Minibinder designs against bacterial glutamate 5-kinase

Target, glutamate 5-kinase (possibly a single domain): MPRRLRLKNRKRWIFGAPPAGEITVDEGATAAILERGSSLLPKGIKSVTGNFSRGEVIRICNLEGRDIAHGVSRYNSDALRRIAGHHSQEIDAILGYEYGPVAVHRDDMITR

Starting binder: MSLEEIKEDIVEEIEDYMDDLAEDLIDQGEFDPNNPKDVKQFYKDTEIKLKEVIRDYFGEEPTPEQRKVIKEIWKAFDAYHLKVVKRLKKEAQ

All structures and binding effects here come from computation, and none has been measured.

The first design puts tyrosine in place of the binder's Asp9 and threonine in place of Asp38. Asp9, in helix 1, grazes target Met1 and Arg6, while Asp38, in helix 2, hydrogen bonds to target Gln89. Grafting the pair onto the starting binder loosens its predicted grip. Tyr9 only brushes Arg6, Thr38 loses the hydrogen bond, and binder Gln41 no longer rests against Gln89. Weaker contact with Gln89 may be the cost, though the replacements cannot be separated. The starting binder remains the current lead.

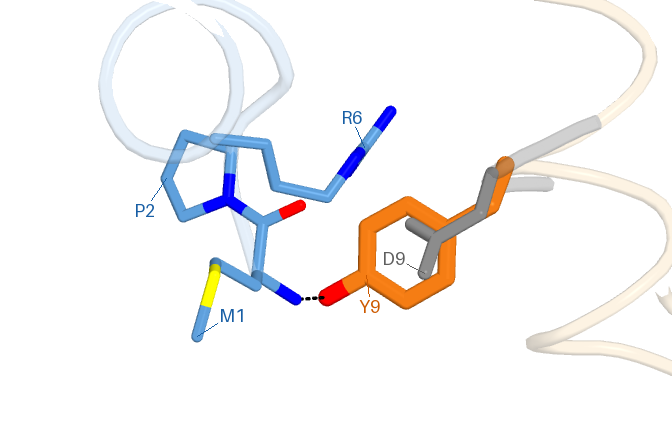
Tyrosine (orange) in place of Asp9 (gray), with target Met1, Pro2 and Arg6 (blue). The close-ups each come from a single predicted structure, whose polar contacts are dashed; the discussion ignores those that don't recur across predictions.

Next come tyrosine in place of binder Asp27, which forms a salt bridge with target Arg36, and leucine in place of Lys37, which has no steady contact. Flag on this pair: possibly no change in predicted affinity. Tyr27 lies against target Ala32 and Arg36, binder Glu23 picks up a salt bridge to Arg36, and Leu37 stays clear of the target. The new contacts may offset those lost. Neither replacement is kept.

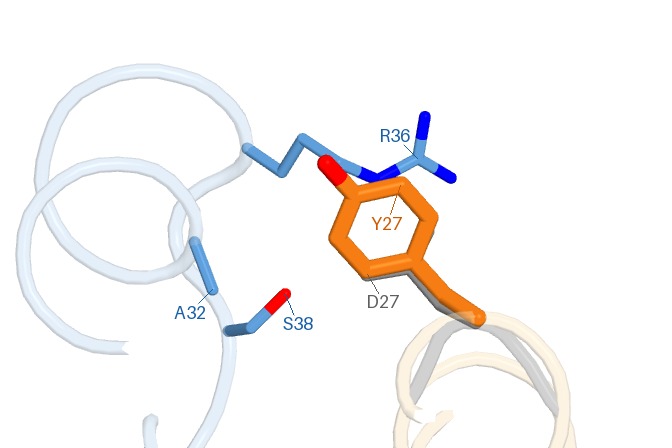
Tyrosine in place of Asp27, with target Ala32, Arg36 and Ser38.

The third design has phenylalanine in place of binder Gln41, which rests against target Gln89 from helix 2. This is likely a major setback for predicted binding. The model cannot place the binder reliably, so there are no new contacts to read. The ring may be hard to accommodate among its present neighbors, including Asp45 one helical turn away.

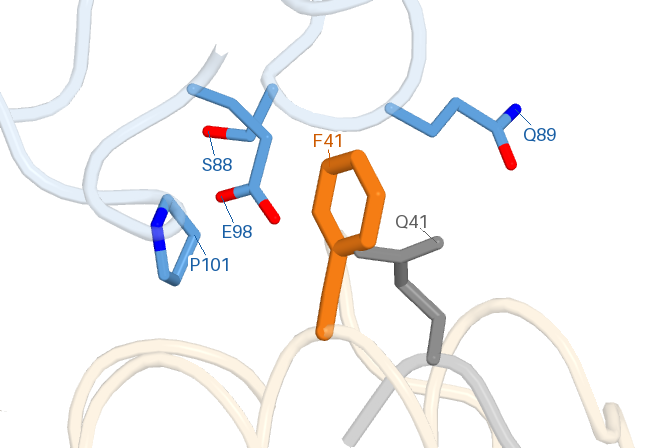
Phenylalanine in place of Gln41, with target Ser88, Gln89, Glu98 and Pro101.

Serine goes in place of Glu30, a binder loop residue that touches target Leu41, Lys43, His87 and Ser88 and hydrogen bonds to the side chain and backbone of Ser88. Grafting it onto the current lead greatly loosens the modelled grip. No dependable complex emerges. Serine is short and uncharged, and probably cannot reproduce the carboxylate's hydrogen bonds.

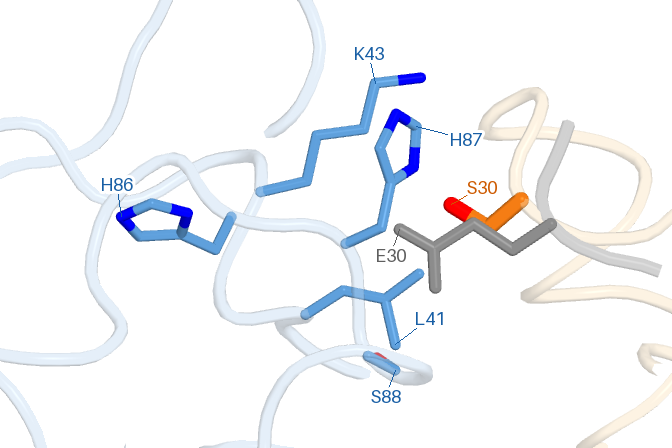
Serine in place of Glu30, with target Leu41, Lys43, His87 and Ser88.

The next design combines tyrosine in place of that same Glu30 with tryptophan in place of binder Leu25, which sits against target Leu41. Flag on the combination: possible large loss of predicted affinity. The binder's position becomes uncertain. Two bulky rings may crowd target Leu41, and the carboxylate is again missing, but either replacement could be responsible.

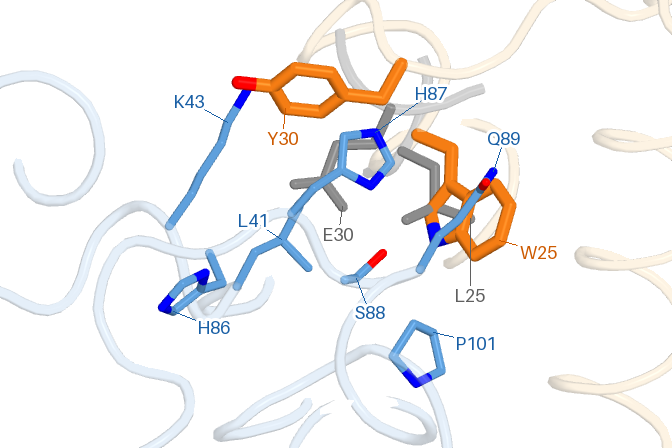
Tyrosine in place of Glu30 and tryptophan in place of Leu25, overlaid on the earlier pose with target Leu41, His87 and Ser88.

Glutamate in place of binder Asp27, the partner of target Arg36, comes with leucine in place of Gln28. Gln28 touches target Leu41 and hydrogen bonds to the Ser39 backbone and, through its own backbone, to Lys43. The pair is likely a severe setback in modelled binding. No reliable arrangement is found. Glutamate preserves the charge, whereas a leucine side chain cannot hydrogen bond, so suspicion falls on position 28 without being confirmed.

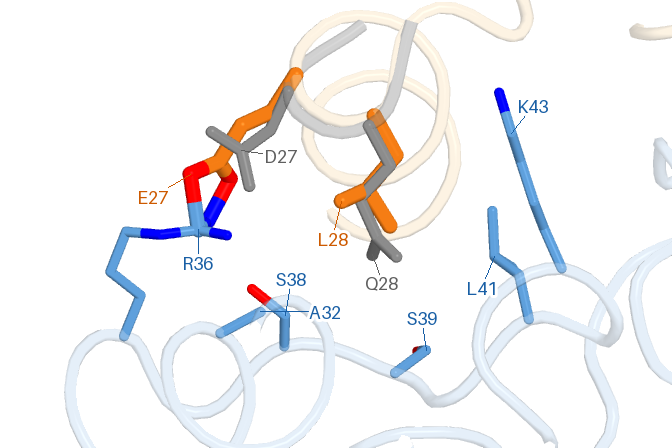
Leucine in place of Gln28 and glutamate in place of Asp27, with target Arg36, Ser39, Leu41 and Lys43.

Another design puts proline in place of binder Glu12, which skims target Arg3, and aspartate in place of Glu30, the loop residue bonded to target Ser88. Grafting both onto the current lead weakens its predicted hold. Pro12 makes no steady contact. Asp30 keeps the Ser88 hydrogen bonds and adds bonds to His87 and Gln89, but loses touch with Lys43. A carboxylate thus seems to suit this site, and the loss could reflect either its shorter reach or proline disturbing helix 1.

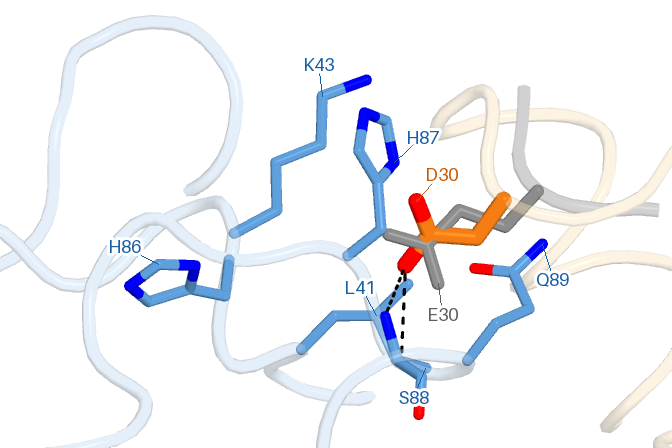
Aspartate in place of Glu30, with target Leu41, Lys43, His87, Ser88 and Gln89.

Methionine goes in place of binder Asp45, which lies against target Pro101 and near the like charge of Glu98. Flag on this replacement: possible steep drop in computed affinity. The model gives no trustworthy placement. Removing the repulsion ought to help, so the longer side chain may simply lack room beside Pro101.

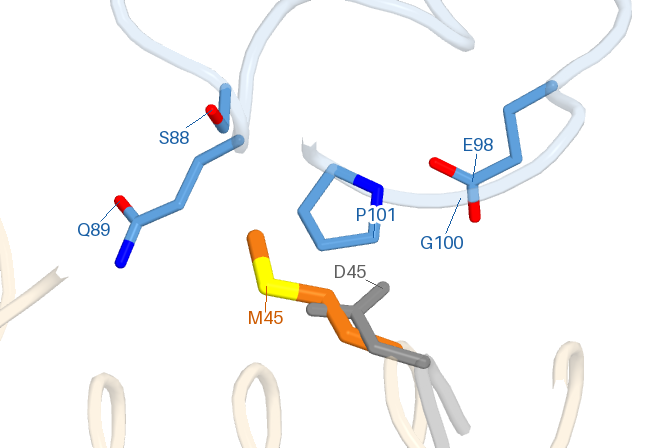
Methionine in place of Asp45, with target Glu98, Gly100 and Pro101.

Tyrosine in place of binder Asp9, which skims target Met1 and Arg6, is now paired with tyrosine in place of Leu21, which contacts target Pro101. This is likely a large setback for predicted affinity. The complex cannot be modelled with confidence. Tyr9 allowed a bound structure earlier, which points tentatively to Tyr21 crowding Pro101. The current lead is still the starting binder.

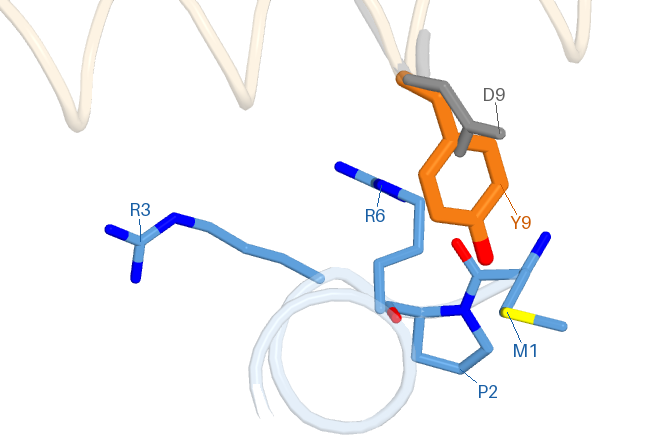
Tyrosine in place of Asp9, overlaid on the earlier pose with target Met1, Arg3 and Arg6.

The next replacement is methionine in place of binder Lys49, whose positive charge in helix 2 sits close to target Arg74. Grafting it onto the current lead improves the predicted grip. Met49 makes only glancing contact with Arg74, so relief of charge repulsion is the probable reason. The gain comes even though binder Asp20 loses its salt bridge to target Arg3 and its backbone hydrogen bond to Arg106. This design becomes the current lead.

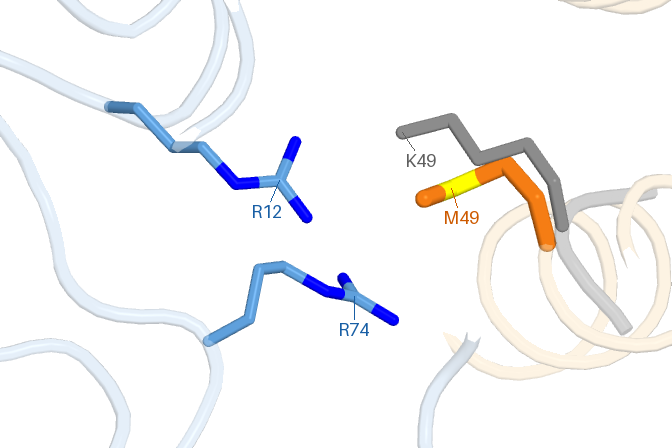
Methionine in place of Lys49, with target Arg12 and Arg74.

With Met49 present, phenylalanine in place of binder Gln41 is combined with serine in place of Asp45. The old residues touch target Gln89 and Pro101 respectively, with Asp45 also near Glu98. Flag on the pair: possible gain in predicted affinity. Phe41 spreads across target Ser88, Gln89 and Pro101, Ser45 keeps the Pro101 contact, and binder Lys44 settles against Glu98. Small, neutral serine may both ease repulsion and make room for the ring, which fared badly alone. Met49 also distinguishes this design from that one, so the credit is uncertain. Both replacements join the current lead.

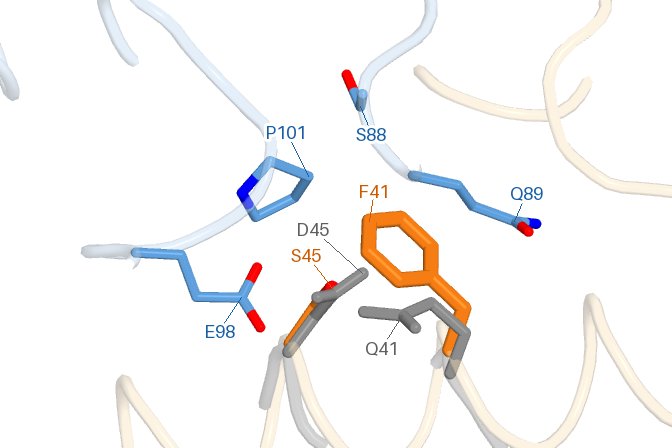
Phenylalanine in place of Gln41 and serine in place of Asp45, with target Ser88, Gln89, Glu98 and Pro101.

Glutamate goes in place of binder Asp56, which just reaches target Arg3. It is likely a wash for modelled binding. Glu56 brushes target Arg10 instead, trading one marginal contact for another, and is not kept.

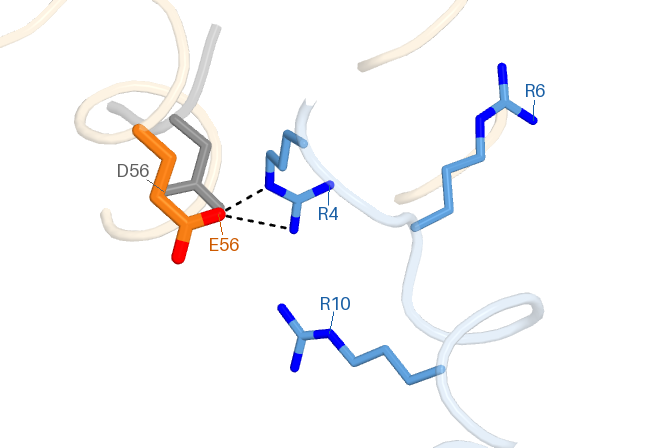
Glutamate in place of Asp56, with target Arg4, Arg6 and Arg10.

Then comes asparagine in place of binder Asp20, which forms a salt bridge with target Arg106 but also lies near Asp107. Grafting it onto the current lead leaves the predicted grip about the same. Asn20 still rests against Arg106, and the lost attraction and lost repulsion may roughly cancel. Asp20 stays.

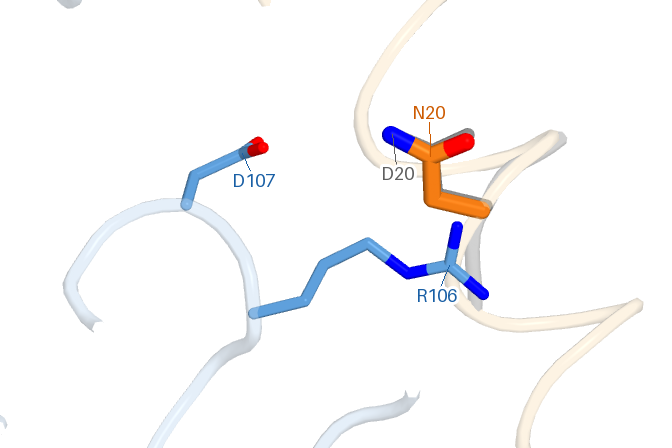
Asparagine in place of Asp20, with target Arg106 and Asp107.

Tyrosine goes in place of binder His81, a helix 3 residue with no lasting target contact. Flag on this replacement: probably no effect on computed affinity. Tyr81 also stays away from the target, which likely explains the result, and it is not adopted.

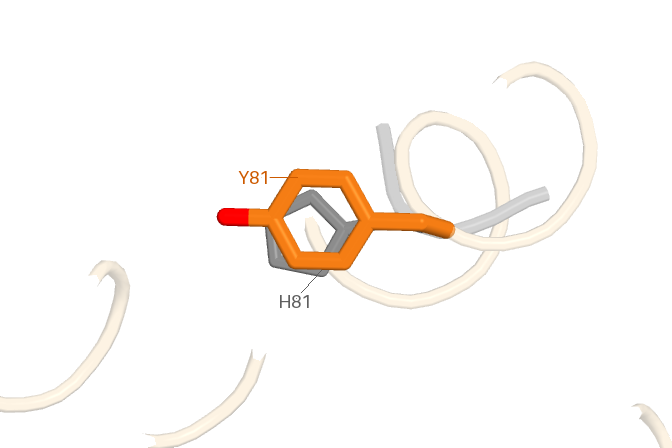
Tyrosine in place of His81, with no target residue near enough to draw.

Another design has phenylalanine in place of binder Asp38, which hydrogen bonds to target Gln89, and methionine in place of Phe41, which covers target Ser88, Gln89 and Pro101. The pair is likely a major setback in predicted binding. Phe38 touches Gln89 without the hydrogen bond, Met41 retains only Pro101, and binder Lys44 loses its salt bridge to target Asp92. Any of these losses could contribute, and the current lead stands.

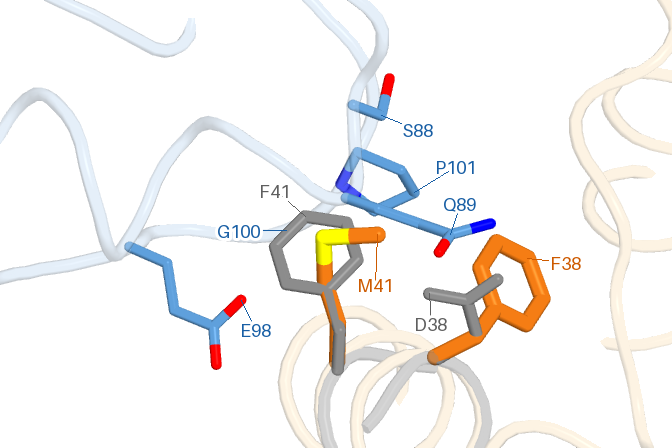
Methionine in place of Phe41 and phenylalanine in place of Asp38, with the old binder overlaid on the new pose beside target Ser88, Gln89 and Pro101.

Valine goes in place of binder Leu25, the hydrophobic partner of target Leu41. Grafting it onto the current lead loosens the expected grip. Val25 has no steady target contact, probably because it is too short to reach Leu41. Leu25 stays.

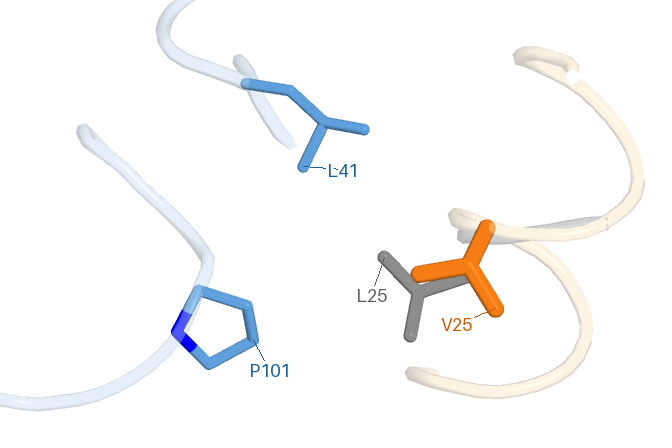
Valine in place of Leu25, with target Leu41 and Pro101.

The best design overall carries Phe41, Ser45 and Met49, and is predicted to bind far better than the starting binder, with a confidently modelled interface.

Final binder: MSLEEIKEDIVEEIEDYMDDLAEDLIDQGEFDPNNPKDVKFFYKSTEIMLKEVIRDYFGEEPTPEQRKVIKEIWKAFDAYHLKVVKRLKKEAQ

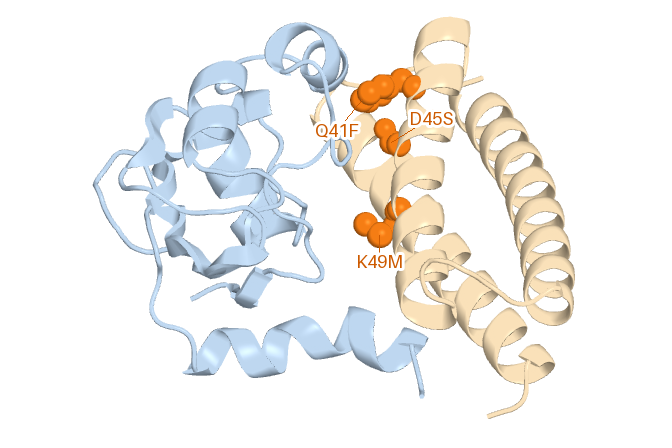
The whole final complex, with the target pale blue, the binder pale orange and side chains that differ from the start as orange spheres.

Against this target, the predictions favor hydrogen bonding side chains around moderately sized hydrophobic ones. Binder Glu30 supplies a carboxylate to target Ser88, Asp24 and Gln28 bond to Ser39, and Asp38 bonds to Gln89. Leucines at binder positions 21 and 25 suit target Pro101 and Leu41. Along helix 2, the favored combination is an aromatic ring at 41, a small neutral residue at 45 and an uncharged one at 49, near target Arg74.

Salt bridges persist from binder Glu23 and Asp24 to target Arg106, from Lys44 to Glu98, and from Glu52 to Arg54 and Arg74, though these binder positions are never varied. Positions 20, 56 and 81 tolerate the replacements tried. The predictions argue against removing the carboxylate at 30, shortening Leu25, placing a long side chain at 45, or introducing Phe41 on its own. Less certainly, because the evidence comes from paired replacements, they also discourage large rings at 21 and 25 and the loss of side chain hydrogen bonds at 28 and 38.